# Fitting a nanobody to the edge of a jellyroll fold

An exposed β-strand offers backbone hydrogen bonds, but water already satisfies them. A binder must displace that water while accommodating the greasy and charged side chains nearby. Here the site belongs to a LamG-like jellyroll fold domain-containing protein from Catenovulum sediminis.

Target sequence: MQINRLVQVCLLSCALTSMAIGSPSVDSDSECWRLAHFLNITQSNIEIVGSPKKSSDKDSALVFNGINDRLFITKSPVHNYTGFTIEMEVHPYAFSEKNSEPRLLHFESTEDGNKRITMEMRITEDNNWYFDAFLKNGKEGLTLVDPNKLHATERWYNVAITYDGHWFSTWVQGKKELSQSFYFNGLGEHITGSVAARLNKVHWFKGEIGQICYSNRVLSASQFKLQ

Starting nanobody: QVQLVESGGGLVQAGGSLRLSCAASGSVYKLDETGWYRQAPGKQRELVAVIDDDGNTNYADSVEGRSTISSDNAKNTVYLQLSSLKPEDTAVYYCNAEVVTPGVIRRWREYWGQGTQVTVSS

This is the structural model for those sequences.
């Protein structure tokens, strides 16, 4: 009966465009967090840890101190693992020994700790960074990392990862950097997560994070929510 | 091909100490989570200690306070120091590691060592 609760309406799932015209399900395919709003709004699935402050540069952004500031998350906005997109507005600060491999985003299954999605920056002593994006699916994992794809610290970037059911890809400023095939069947129903640190409370991010946008479909660069 | 090679086992009197080593060789970028497990005759393999690539550790209750796990990331080697050894610690000790291969695109793979015998005499 879920189909008959749906009631022969392929329109519910395959009519995403018509549901976008008059249906909340198309609107629910994407969700954007404006991190500074969490200073003023209590969310049951998001906990502010430490004392991150509102950015003076960007109204959406929080400043993370690289020591003990993070968000703790108990519900993922991503639930479609046949295709998804995660985008972040990030302003990494300069290199220090405590800001050399900061974690931007971490989602992990509570049912299976070998199911993970993470985004990190690798910050070099010359005050550049390169992207490190990671999927783990049981006993296999894939990181997309290239130390030659350097970007200067101390400015704003829009970074993204996409998964289309086959290709896992990284993006910086709307330009694809790396792509590799990998099988990933999702995090399951229940997760824990973190912004600006690893779940085990190391690799703290020092810098600013503005919006994080989650789409439950693979987006092309022209479709990215952050531009 | 990656291999994990244990060393440092042997015969020791009760109350004594041993240091076990596990070195990863082959195409290794780094060790992610590594640990020591043990299996006494007729028993299931059980966790002894784990350490992650950030240095965070966790110990089984049976060895907490008597063991120290540590790593040397430059040598891709993990160590287990056992002290105040008891006859109940007699077992084959196995190294386990998630090994990350080098390259632009990296893979995580789990490996086990062949085991090293620890025998504690009364």

All structures and effects on binding are computed, and none has been tested experimentally. Numbering is sequential along each chain, with no antibody scheme applied.

Each mutant is built on and compared with the current lead, initially the starting nanobody. Replacements are always in the binder.

## The CDR2 contact and the CDR3 strand

Problem: Does D54Q+V104P weaken or strengthen the binder's predicted grip? In CDR2, D54 forms a salt bridge with target R198, touches V202 and hydrogen-bonds to H203. In CDR3, V104 pairs backbones with target V145 and rests against D146 and L178.

Solution: It greatly weakens the predicted grip, leaving no reliable bound model. Proline lacks an amide hydrogen and may disrupt strand pairing, though D54Q could contribute.

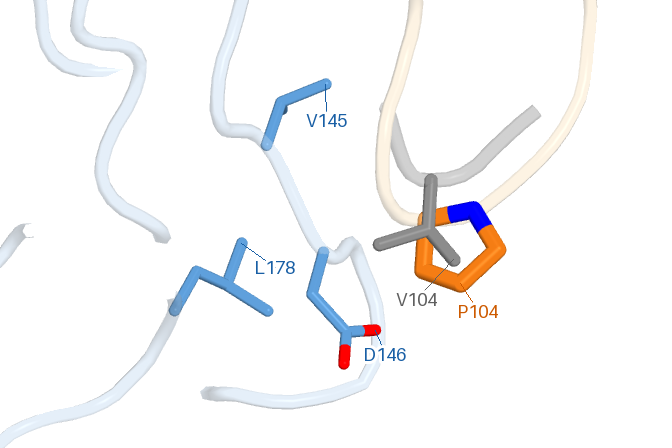
V104P is shown with the old side chain in gray, the new one in orange, and target V145, D146 and L178 in blue. Each close-up shows one of several predicted models, with close polar atoms joined by dashes; the description keeps to bonds found in a majority of the models.

Problem: Is modelled binding increased, decreased or unchanged by D54W, which replaces that same partner of target R198?

Solution: Predicted binding increases, and this becomes the current lead. W54 lies against target V202 and H203, suggesting that burying a broad ring can outweigh a lost salt bridge. Contacts along CDR3 also shift.

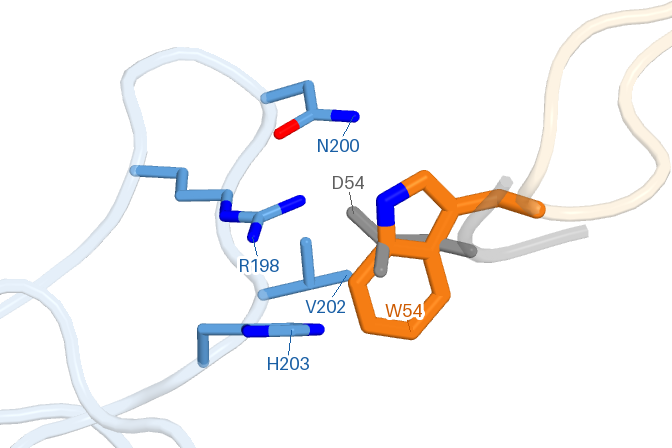
D54W is shown with target R198, N200, V202 and H203.

Problem: Would you expect W108T+E110P to destabilise the complex? W108 pairs backbones with target G141, leans on F134 and hydrogen-bonds to T143. E110 forms a salt bridge with target K139.

Solution: No, the modelled complex is stabilised, and both replacements join the current lead. T108 keeps the backbone bond, P110 touches target K139, and binder E98 gains a salt bridge to that lysine. Threonine suits strands and proline restricts the backbone, so either might help shape the loop.

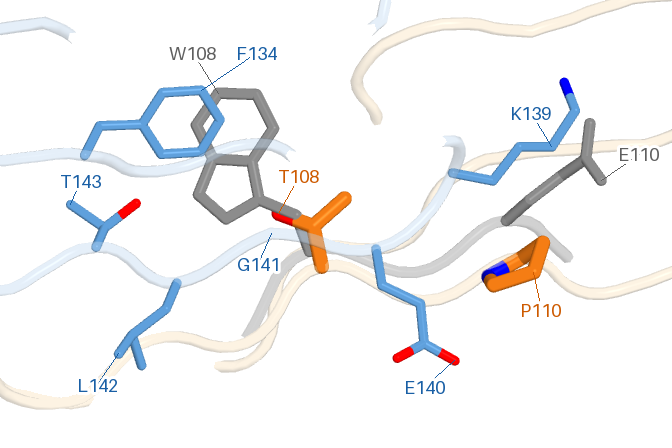
W108T+E110P is shown with target F134, K139, G141 and T143.

## The middle of CDR3

Problem: Is I105G+R107K an improvement over the current lead? I105 rests against target Q180, while R107 hydrogen-bonds to the backbone of target S181.

Solution: No, it is a large predicted step backward. K107 keeps that bond and meets target L142, but G105 only grazes the surface, and salt bridges to target K139 disappear. Glycine may cost both packing and stiffness, although its effect is not isolated.

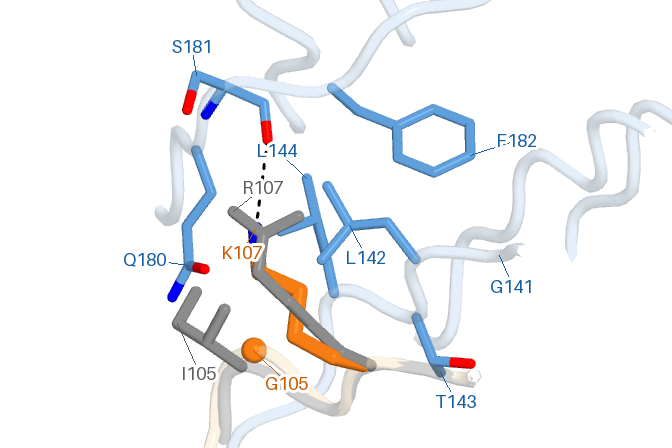
I105G+R107K is shown with target L142, T143, Q180 and S181.

Problem: Which is predicted to bind more strongly, V104T+T108W or the current lead? V104 sits against target V145, D146 and L178, and T108 pairs with target G141.

Solution: The current lead is predicted to bind far more strongly. Yet T104 keeps valine's contacts, and W108 reaches target F134, K136 and T143, so the contacts do not explain the loss. Placing a hydroxyl beside greasy target L178 is one possible cost.

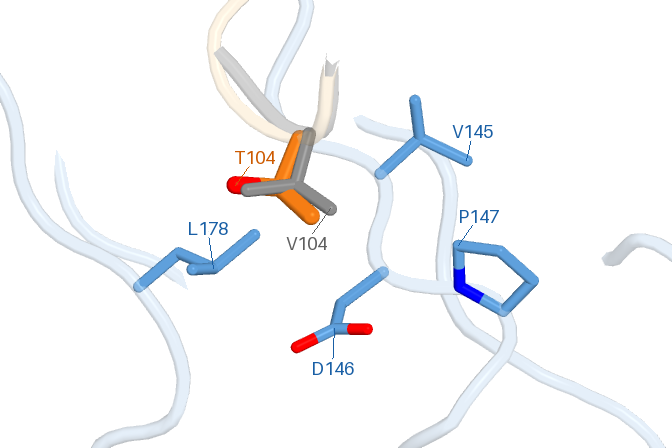
V104T is shown with target V145, D146, P147 and L178.

Problem: Would R107K+T108I make the binder better? R107 and T108 hydrogen-bond to the target backbone at S181 and G141, respectively.

Solution: Probably not; predicted binding is much worse. K107 trades its bond for contact with target Q180. I108 adds contact with target F134 and K136, while binder E98 loses its salt bridge to K139. Extra bulk may disturb the neighbouring charges, but either replacement could be responsible.

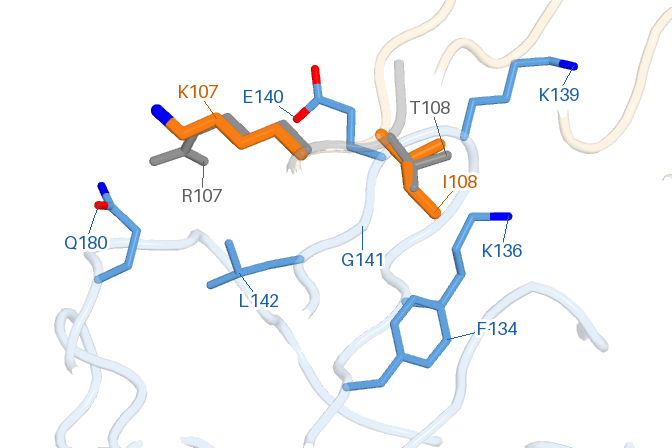
R107K+T108I is shown with target F134, K136, K139, G141 and Q180.

## Around the target's arginine and lysines

Problem: Does R106L+R107K tighten or loosen the modelled grip? R106 pairs backbones with target T143 and touches V145, close to the like charge of R122. R107 bonds to target S181.

Solution: The predicted grip loosens sharply, and the binder cannot be placed with confidence. Any relief of charge repulsion seems insufficient to offset losing these arginines.

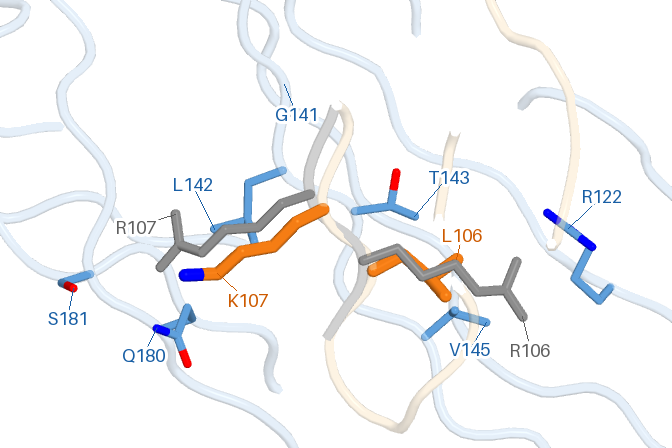
R106L+R107K is shown with target R122, T143, V145 and S181.

Problem: Does E98Y increase predicted binding, decrease it or leave it unchanged? E98 forms salt bridges with target K136 and K139.

Solution: Computed binding decreases greatly. Y98 merely brushes the lysines, and binder E33 also loses its salt bridge to target K139. A rigid, neutral ring probably fits poorly among these charged groups.

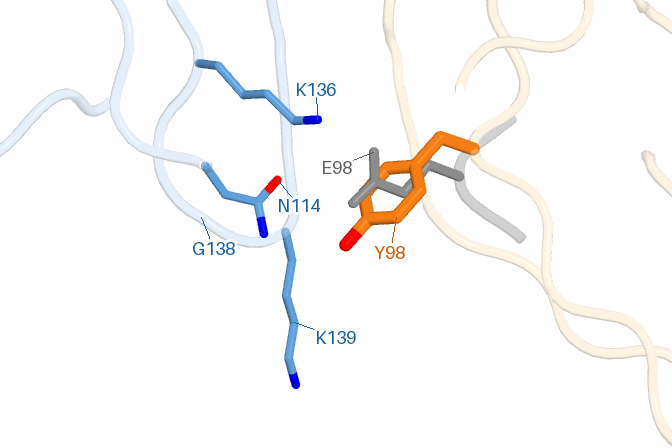
E98Y is shown with target N114, K136, G138 and K139.

Problem: Should we expect G103F+R106F to destabilise the complex? G103 skims target V145, while R106 lies along target T143 and V145.

Solution: Yes, severe destabilisation is predicted, with no dependable bound arrangement. The loop may need glycine's flexibility, arginine's long polar side chain, or both.

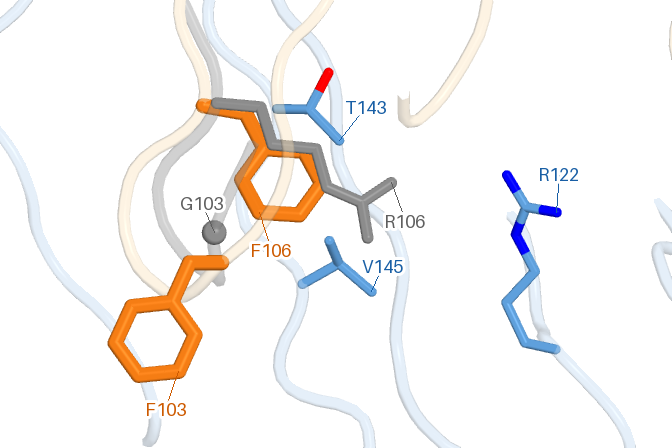
G103F+R106F is shown with target R122, T143 and V145.

Problem: Does E98D improve on the current lead? It shortens the acid that bridges target K136 and K139.

Solution: No, it is a predicted step backward. D98 retains the salt bridges but no longer nestles against target K139. Glutamate's extra methylene probably supplies useful reach and packing.

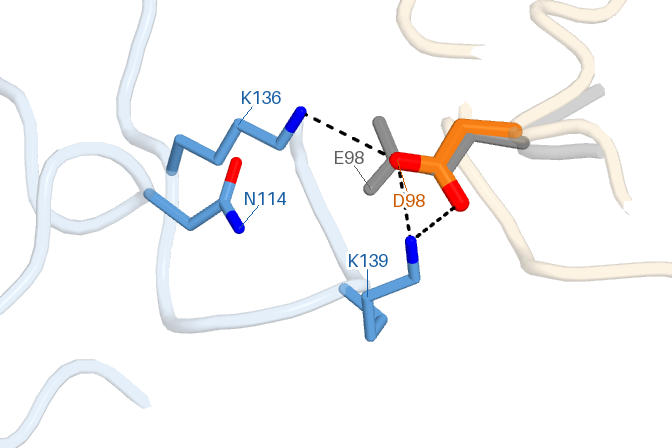
E98D is shown with target N114, K136 and K139.

## Either end of the paired strand

Problem: How does E98N+V104H rank against the current lead? E98 engages the target lysines, and V104 contacts target V145, D146 and L178.

Solution: The current lead is expected to bind more strongly. N98 touches target K139 without salt bridges. H104 keeps the backbone pairing, hydrogen-bonds to target D146 and reaches P147, but leaves L178. Losses at either position could outweigh the new contacts.

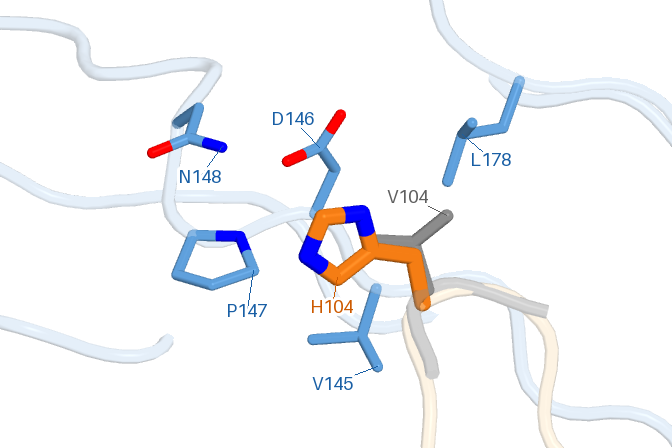
V104H is shown with target V145, D146, P147 and L178.

Problem: Would you expect G103D+R106I to give a better binder? G103 has only glancing contact with target V145, and R106 pairs with target T143 near R122.

Solution: Probably not; modelled binding is far worse, and no trustworthy complex emerges. Isoleucine generally favors strands, so that preference alone seems insufficient, though losing glycine could also be the cause.

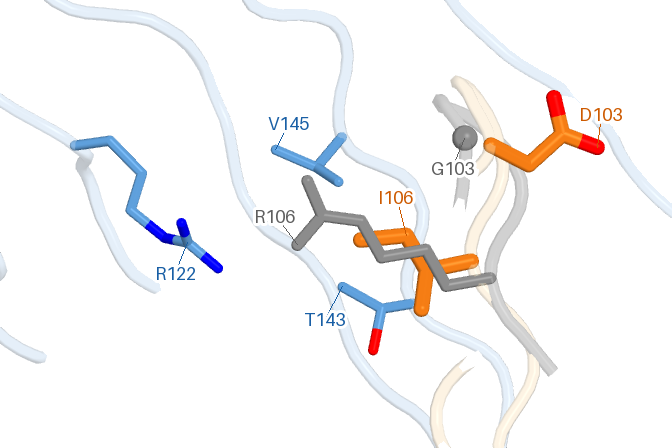
G103D+R106I is shown with target R122, T143 and V145.

Problem: Does P110M weaken or strengthen the computed hold on the target? P110 rests against target K139.

Solution: It weakens the predicted hold considerably. M110 still touches that lysine, and binder R109 gains a salt bridge to target E140, but binder E33 and E98 lose theirs to K139. Proline may keep the loop in a shape that lets those acids reach.

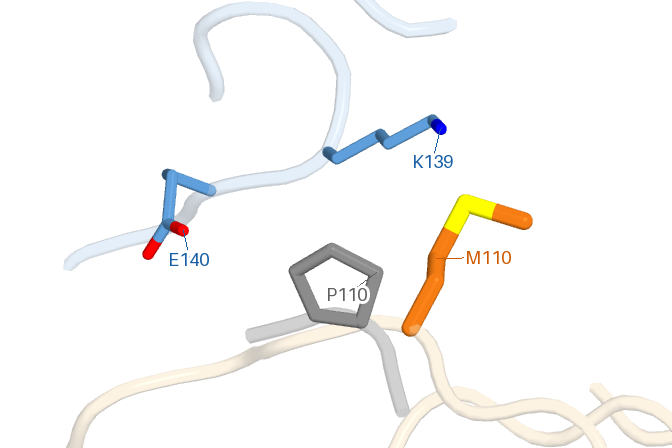
P110M is shown with target K139 and E140.

## The surfaces flanking the strand

Problem: Would you class predicted binding after W54D+R107W as increased, decreased or unchanged? In the current lead, W54 lies against target H106, L199 and N200, and R107 bonds to target S181.

Solution: Increased, by prediction, making this the current lead. The restored D54 hydrogen-bonds to target N200, while W107 settles against target L142 and Q180. Since tryptophan earlier outperformed aspartate at binder position 54, the surface buried by W107 is a plausible source of the gain, but it is not tested alone.

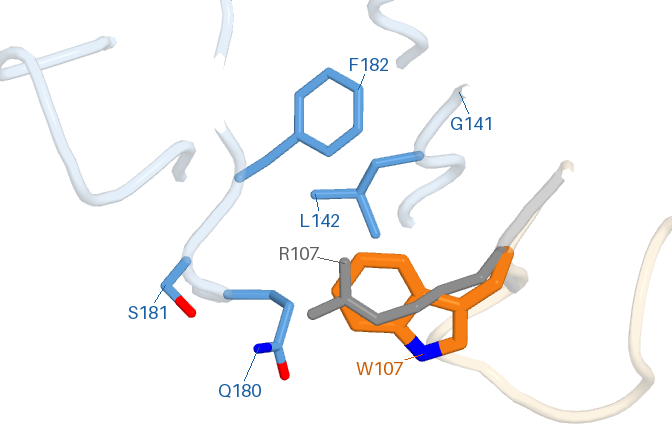
R107W is shown with target L142, Q180 and S181.

Problem: Would E98Q destabilise the modelled complex? It neutralises the acid paired with target K136 and K139.

Solution: No, predicted stability stays about the same, and the current lead keeps E98. Q98 hydrogen-bonds to target K136 and still lies against K139, while binder D32 gains salt bridges to target R116 and K136. Length and polarity may matter more here than charge, at least when a nearby acid can compensate.

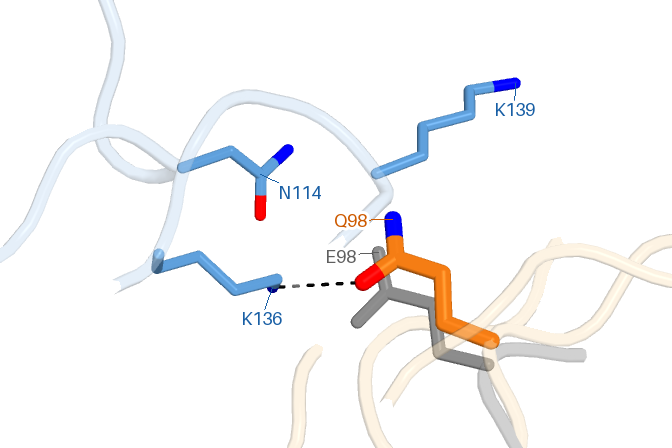
E98Q is shown with target N114, K136 and K139.

## The whole interface

The best design carries R107W+W108T+E110P relative to the start, and its predicted binding is far better, with a confidently modelled interface.

Final sequence: QVQLVESGGGLVQAGGSLRLSCAASGSVYKLDETGWYRQAPGKQRELVAVIDDDGNTNYADSVEGRSTISSDNAKNTVYLQLSSLKPEDTAVYYCNAEVVTPGVIRWTRPYWGQGTQVTVSS

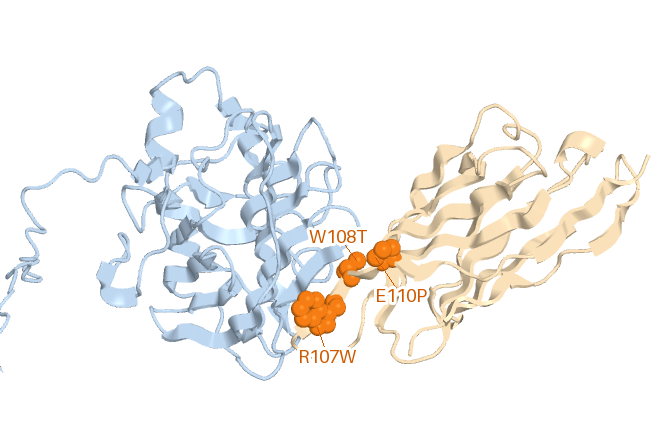
The final complex shows the target in pale blue and the binder in pale orange, with side chains that differ from the start as orange spheres.

The predictions favor a CDR3 whose backbone at positions 104, 106 and 108 pairs with target V145, T143 and G141. Along it, they favor nonpolar V104 beside target L178, I105 against Q180, aromatic W107 over L142 and Q180, and compact T108. These preferences come from paired replacements, so individual credit is uncertain.

Near the target lysines, the models prefer a polar side chain of glutamate's length at binder position 98 and rigid proline at 110. Binder position 54 accommodates either an aromatic ring or a hydrogen-bonding acid.

The predictions argue against a shorter or aromatic residue at binder position 98 and methionine at 110. They also suggest keeping G103 and R106, despite the like charge near the arginine, and avoiding proline or polar residues at 104, glycine at 105 and lysine at 107, although each of those losses involves a second replacement.